The target is a ubiquinone-binding protein from Telmatospirillum.

Target sequence: MDHKVSAGTSVVGGWELAFPRYTPAQLFALASDIESYPFFVPGCVAARIIERRDNLWRVDNVFAFGPVRHRFISHAELNPPDGLEITSTDGPWKSFRLSWQFAPLEEGCQLGCRFAAEFRSGVVATIASLGQHGAERRIMGAFERRAKALYG

Starting binder sequence: MKEKEKKRKKKLKKLLFEILDEIAEKEEEVIKEVTSDKEIPEDEYEYLIDTFFFALGMIDFIIDILYDDEEIDEEEYEEYKDKLEQLLESLKNR

Co-folded model of the target and the binder:
């Protein structure tokens, strides 16, 4: 028996990028500027904050993967300038969590991103894991370019 | 390490074909169940169809990444896109 889908239903990943010229506050501002994501985040068609309560935002998202669009609600919990956490349970996943962390360095800041997605199907999880590294590289590059565009 | 990347590339291509074949088999199975006298609840059918659309969308995204990264050539790219389009068309007609 040849099992075409071998991994579980989870995809976990992350990346880190050092910015020697930017502060945690600057990177927090970049990452929390969610309504600008359609301008630079790959696949993001729309992102709109539809409710703000203190440090908790409710966000309406549209992401495109080729000819297919997915609309979902996410919640962003902000901890400025140290980080923010984004969660969702009504997208193409059973659950999704993404954590941004901004750690001061002797010069600048280290931006960390960690995510975990639980899917309803092992086939979907396998497909997502196939593109994981490519997607991570594209997102990381997009944030690096955006930081340069905003802060020099 | 070119050797490590070449090994990874080969694994990705093989898995992609296996997944496309699996999706085609599952789509055919679902269509057969729907067109026969069925026992499938409407909400379960909708989940199956949505899952197929999501999987095909992700594959489309992956094919673009592989092509942009020069992991597949233009002939391979067109072959994958043609297969993907056939699957999407089949799913839309149901």
């Amino acid at each position: 028996m040849d099992h075409k889908v071998s991994a579980g239903t989870s995809v976990v990943g992350g990346w880190e990028l050092a910015f020697p010229r930017y502060t945690p506050a600057q990177l927090f501002a970049l990452a929390s500027d969610i309504e600008s994501y359609p301008f630079f985040v790959p696949g993001c068609v729309a992102a709109r904050i539809i409710e703000r309560r203190d440090n908790l935002w409710r966000v309406d998202n549209v992401f495109a993967f080729g000819p297919v669009r997915h609309r979902f609600i996410s919640h962003a919990e902000l901890n400025p300038p140290d980080g923010l956490e984004i969660t969702s349970t009504d997208g193409p996943w059973k659950s999704f969590r993404l954590s941004w962390q901004f750690a001061p360095l002797e010069e600048g800041c280290q931006l960390g991103c960690r995510f975990a997605a639980e899917f309803r199907s092992g086939v979907v999880a396998t497909i997502a894991s196939l593109g994981q590294h490519g997607a991570e590289r594209r997102i990381m590059g997009a944030f690096e370019r955006r930081a340069k565009a905003l802060y020099g | 390490m070119k050797e490590k990347e070449k090994k990874r590339k080969k694994k990705l291509k093989k898995l992609l074909f296996e997944i496309l074949d699996e999706i085609a088999e599952k789509e055919e199975e679902v269509i057969k169940e729907v067109t026969s006298d069925k026992e499938i609840p409407e909400d379960e059918y909708e989940y199956l169809i949505d899952t197929f659309f999501f999987a095909l969308g992700m594959i489309d995204f992956i094919i673009d990444i592989l092509y942009d990264d020069e992991e597949i050539d233009e002939e391979e790219y067109e072959e994958y896109k043609d297969k993907l389009e056939q699957l999407l068309e089949s799913l839309k007609n149901r």

Every structure and binding outcome here comes from computation, not measurement.

## Design 1: Positions 15, 57 and 65

What do L15→M + G57→E + I65→K do to the starting binder, our first reference? Its L15 rests against target T126 and L130, G57 grazes target F65, G66 and V68, and I65 lies on target G134 and R138.

Predicted affinity is lower, so the reference stays. The model cannot place this binder reliably. A glutamate may crowd the space at 57, or a lysine may be repelled by target R138, but neither substitution is tested alone.

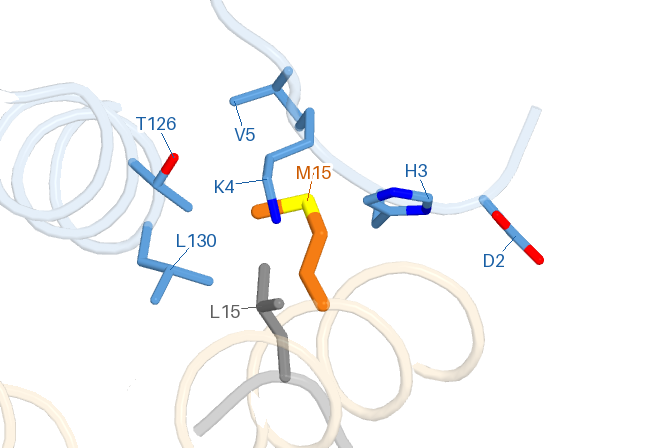
Binder L15→M near target V5, T126 and L130, with the old side chain gray, the new one orange and target residues blue. Throughout, dashed lines are the polar contacts of just the one model drawn; some don't hold up in repeat predictions, and the text doesn't count them.

## Design 2: Position 8

Does R8→N matter, given that this arginine in the binder's first helix makes no lasting contact with the target?

Predicted affinity is essentially unchanged, and the substitution is not kept. The modelled pose is uncertain, but the result fits a position that contributes little.

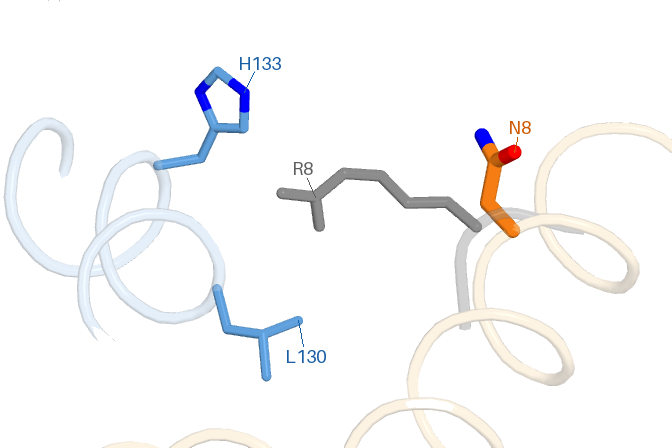
Binder R8→N with target L130 and H133.

## Design 3: Positions 19 and 59

How does the binder respond to I19→V + I59→L? I19, in its first helix, touches target I127 and L130, while I59, in its second, also meets I127.

The pair is expected to help, and this design becomes the reference. V19 now lies against target T126 and I127, L59 stays on I127, and binder E22 gains a contact with target V123. The reshaped nonpolar side chains may seat the target helix better, though the credit cannot be divided.

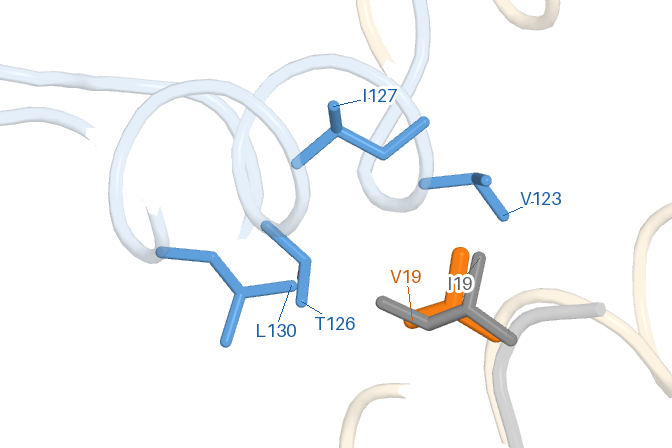
Binder I19→V beside target V123, T126, I127 and L130.

## Design 4: Positions 15 and 16

What follows from L15→V + L16→Y? Binder L15 sits on target T126 and L130, and its neighbour L16 only brushes L130.

Together they are predicted to destabilize the complex, and both are dropped. No trustworthy pose emerges. The bulky tyrosine may fit poorly near target L130, but this design cannot separate its effect from the valine's.

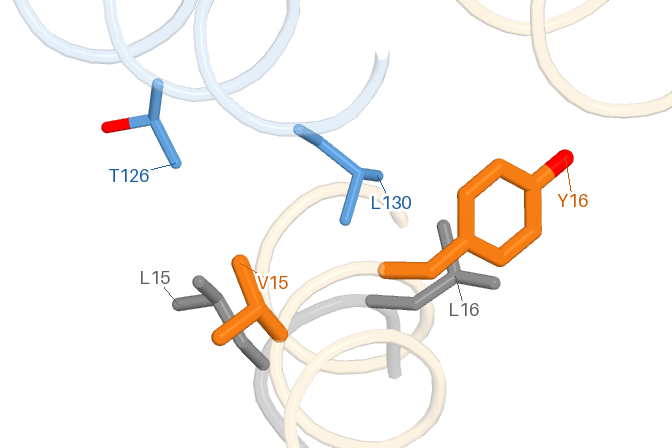
Binder L15→V + L16→Y with target T126 and L130.

## Design 5: Position 61

What happens with F61→T, which replaces a ring on the binder's second helix that leans on target F65?

Predicted affinity is higher, and T61 enters the reference. The threonine forms a hydrogen bond with the backbone of target G66. Glycine leaves its backbone accessible, so a short polar side chain probably suits this loop edge better than a large ring.

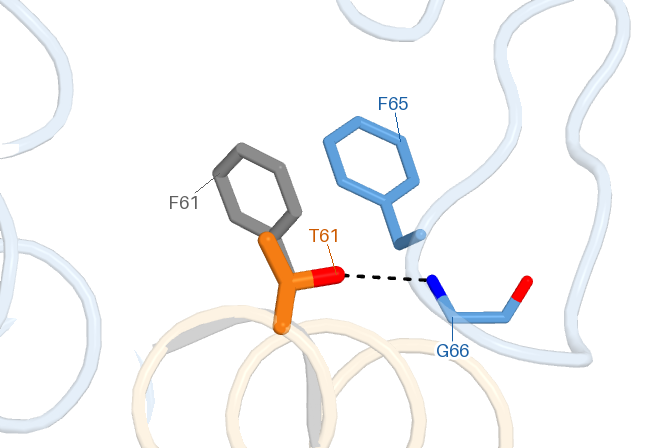
Binder F61→T next to target F65 and G66.

## Design 6: Position 68

Does D68→E make a difference? In the reference, this binder aspartate only just reaches target R138.

Predicted affinity stays about level, so D68 remains. The longer glutamate does form a salt bridge with R138. Its benefit may be offset by the cost of shedding water and restraining a flexible side chain.

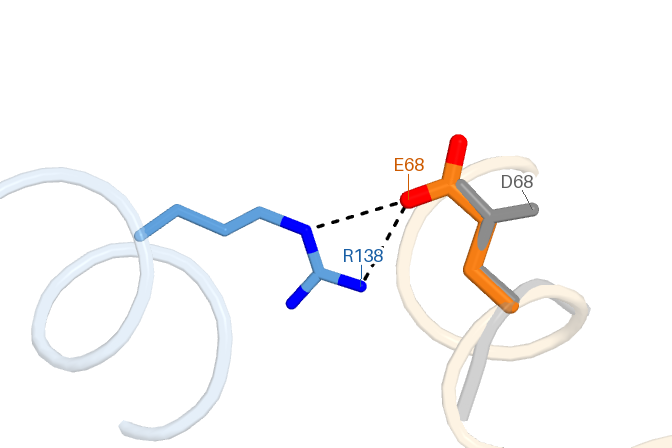
Binder D68→E and target R138.

## Design 7: Positions 47 and 55

How do Y47→K + A55→L fare? Binder Y47 lies against target R120 and hydrogen-bonds to it, while A55 lightly touches target V124 and I127.

Predicted affinity is much lower, and the reference stands. K47 has no stable target contact, and binder E22 loses target V123, although L55 does press against V124 and I127. Lysine probably makes a poor partner for the positive R120, and leucine may wedge the helices apart. Either could account for the drop.

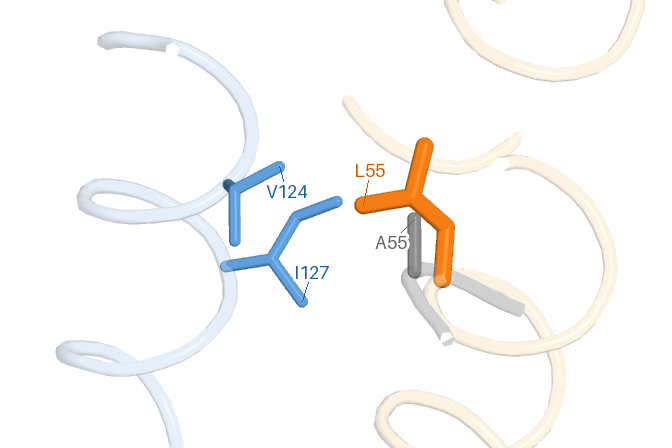
Binder A55→L with target V124 and I127.

## Design 8: Position 66

What comes of L66→Y, at a binder position in marginal contact with target L130?

The substitution is expected to hurt and is discarded. Y66 hardly engages L130 either. Binder K26 picks up target V123, while binder I65 loses target A135. The larger ring may disturb nearby packing without adding a useful contact of its own.

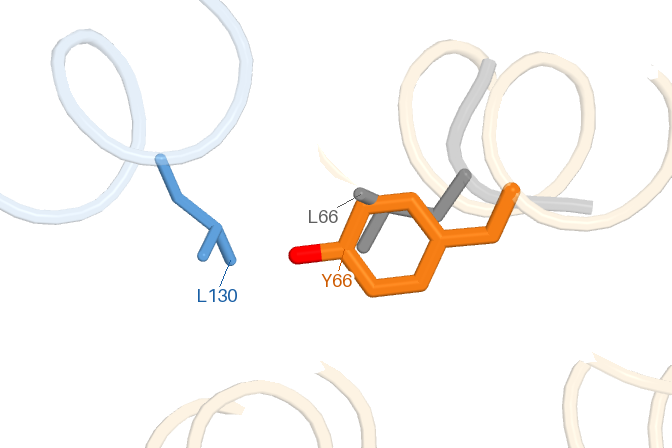
Binder L66→Y near target L130.

## Design 9: Position 22

What is the effect of E22→F, where the binder's glutamate rests on target V123?

It is predicted to destabilize the complex, so E22 stays. F22 still touches V123, but binder I23 no longer does. The ring may simply displace its neighbour, which would leave little to gain from a more hydrophobic side chain.

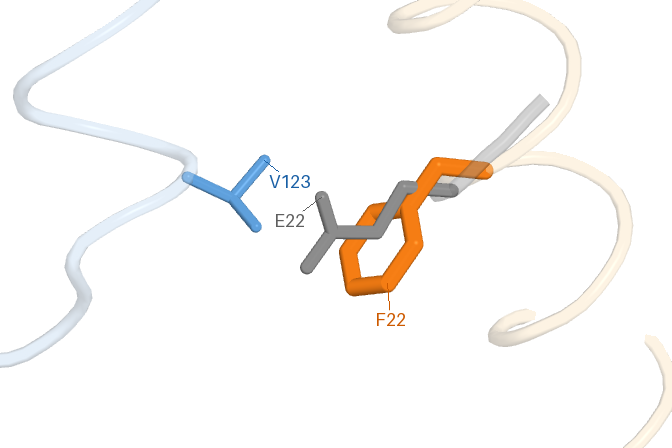
Binder E22→F beside target V123.

## Design 10: Position 62

How does I62→V play out? This binder isoleucine sits against target I127, L130 and G131.

The substitution is predicted to stabilize the complex and joins the reference. V62 keeps the same partners, so the contacts alone do not explain the gain. Target G131 has no side chain, and the shorter valine may let the helices approach more comfortably there.

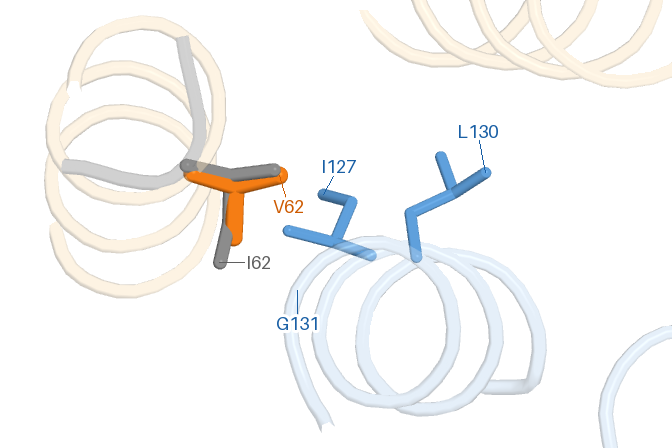
Binder I62→V against target I127, L130 and G131.

## Design 11: Positions 15, 47, 51 and 68

What do L15→V + Y47→F + T51→L + D68→E do together? In the reference, L15 touches target V5 and L130, and Y47 lies on target R120. T51 skims R120, and D68 skims target R138.

Predicted affinity is higher, and all four are carried forward. V15 keeps L130, which binder L16 now engages too. F47 stays on R120, L51 contacts both P92 and R120 on the target, and E68 forms a salt bridge with R138.

The added nonpolar contact at 51 is a plausible contributor, though it is not isolated, and D68→E made little difference alone. V15 is evidently tolerated here, which hints that Y16 was the difficulty in design 4.

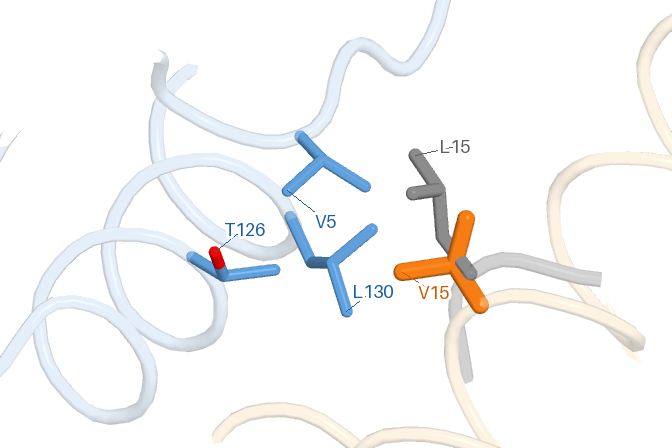
Binder L15→V with target V5, T126 and L130.

## Design 12: Position 71

Does E71→A register? This glutamate sits in a binder loop and has no persistent target partner.

It is expected to hurt, and E71 is retained. A71 has no regular partner either, while binder L16 loses its contact with target L130. The effect appears indirect, and the contacts leave its cause unclear.

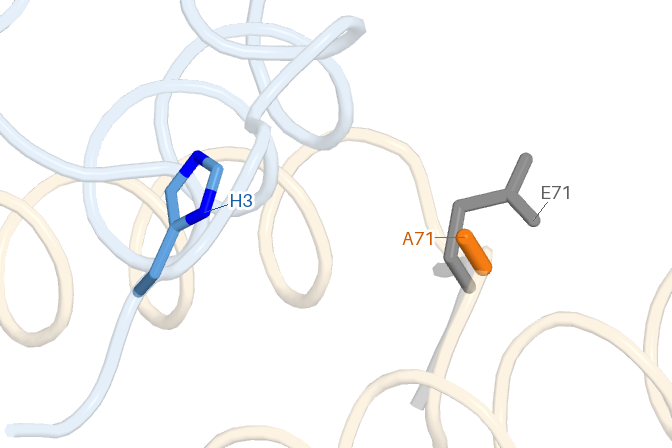
Binder E71→A with target H3.

## Design 13: Positions 8, 54, 66 and 68

What results from R8→Y + F54→W + L66→S + E68→T? Binder F54 nestles among target F65, H70, P92, W93, F119 and V124. R8 has no steady partner, L66 brushes target L130, and E68 pairs with target R138.

The set is predicted to destabilize the complex greatly, and none of it is kept. W54 hydrogen-bonds to H70 and reaches target F72 and G91, but gives up W93, F119 and V124. T68 loses the salt bridge, S66 leaves the target, and Y8 only grazes L130. Binder L51 and M58 gain V124, while I65 loses target A135. Tryptophan may be too large to sit as phenylalanine does, although the other substitutions could share the blame.

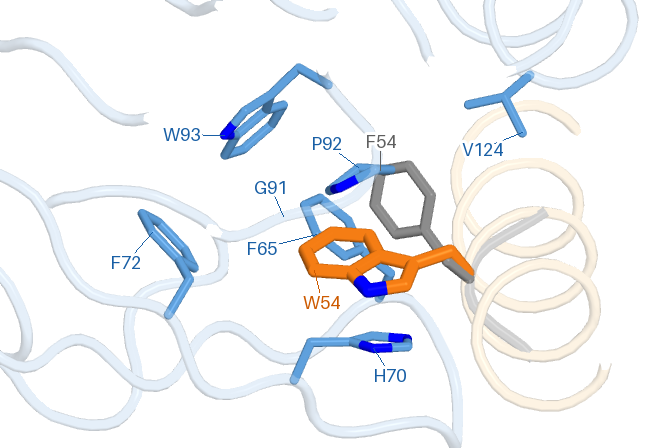
Binder F54→W among target F65, H70, F72, G91, P92, W93 and V124.

## Design 14: Positions 23, 45 and 53

How do I23→L + Y45→L + F53→L compare with the reference? Binder I23 touches target V123, F53 touches target V68, and Y45 has no consistent target contact.

These substitutions are expected to help, giving a new reference. L23 and L53 keep the same partners, L45 stays out of contact, and binder V19 gains V123. A subtle improvement in fit is possible, but no single leucine can be credited.

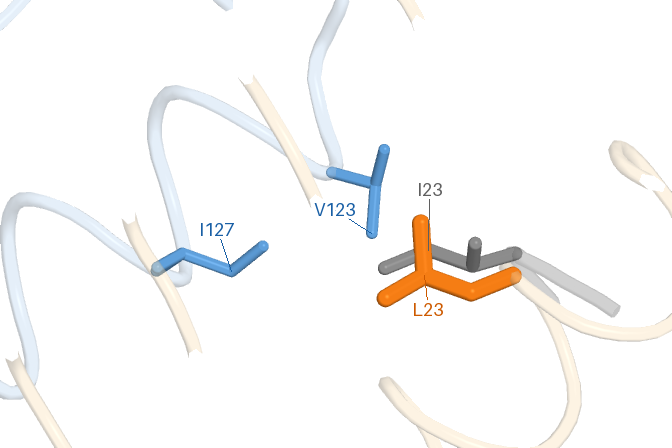
Binder I23→L near target V123 and I127.

## Design 15: Positions 16, 54 and 55

What happens with L16→Q + F54→L + A55→G? Binder L16 lies on target L130, F54 fills the largely aromatic pocket described in design 13, and A55 lightly meets target V124 and I127.

Predicted affinity is far lower, so the reference holds. The binder shifts on the target. Q16 still touches L130 and G55 grazes I127, but L54 retains only target F65 and P92. Binder V19 loses target V123, and L51 loses P92 and R120. Leucine probably underfills the pocket, and glycine may loosen the helix, though their effects cannot be separated.

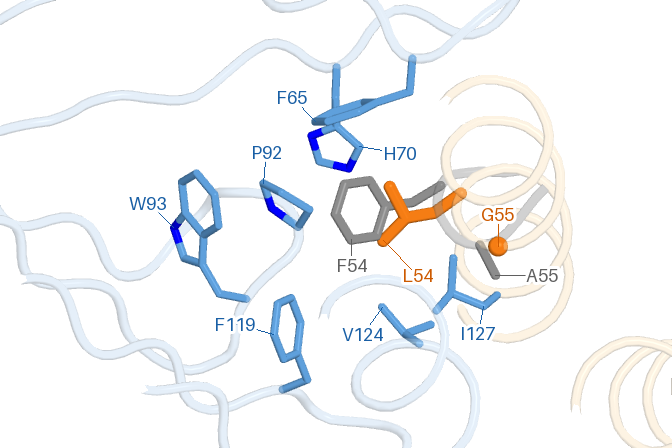
Binder F54→L + A55→G with target F65, H70, P92, W93, F119, V124 and I127.

## What the target favors

Design 14 is the best overall, with a confidently modelled interface and much higher predicted affinity than the start. It carries L15→V + I19→V + I23→L + Y45→L + Y47→F + T51→L + F53→L + I59→L + F61→T + I62→V + D68→E.

Final binder sequence: MKEKEKKRKKKLKKVLFEVLDELAEKEEEVIKEVTSDKEIPEDELEFLIDLFLFALGMLDTVIDILYEDEEIDEEEYEEYKDKLEQLLESLKNR

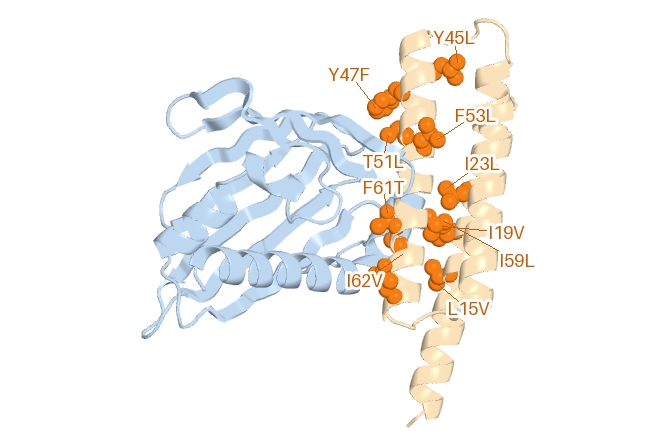
The final complex, with the target pale blue, the binder pale orange and side chains that differ from the start as orange spheres.

The predictions favor modest aliphatic side chains along the target helix bearing V123, I127, L130 and G131. Binder V15, L16, V19, L23, L59 and V62 supply them, with M58 against target F65 and A128, and I65 farther along at G134 and A135. Phenylalanine appears best for the pocket at binder position 54, supported by F47 on target R120, L51 on P92 and R120, and L53 on V68.

Polar contacts complete the modelled interface. Binder T61 bonds to the target's G66 backbone, with D60 alongside, and acidic E68 and D69 face target R137 and R138. T61 and V62 have the clearest support, since each improves the prediction alone.

The predictions argue against aromatic rings at binder positions 22 and 66, and against alanine in place of E71. With less certainty, because these substitutions come in groups, they also disfavor resizing F54 or A55 and placing lysine at 47 or 65, opposite the target's arginines.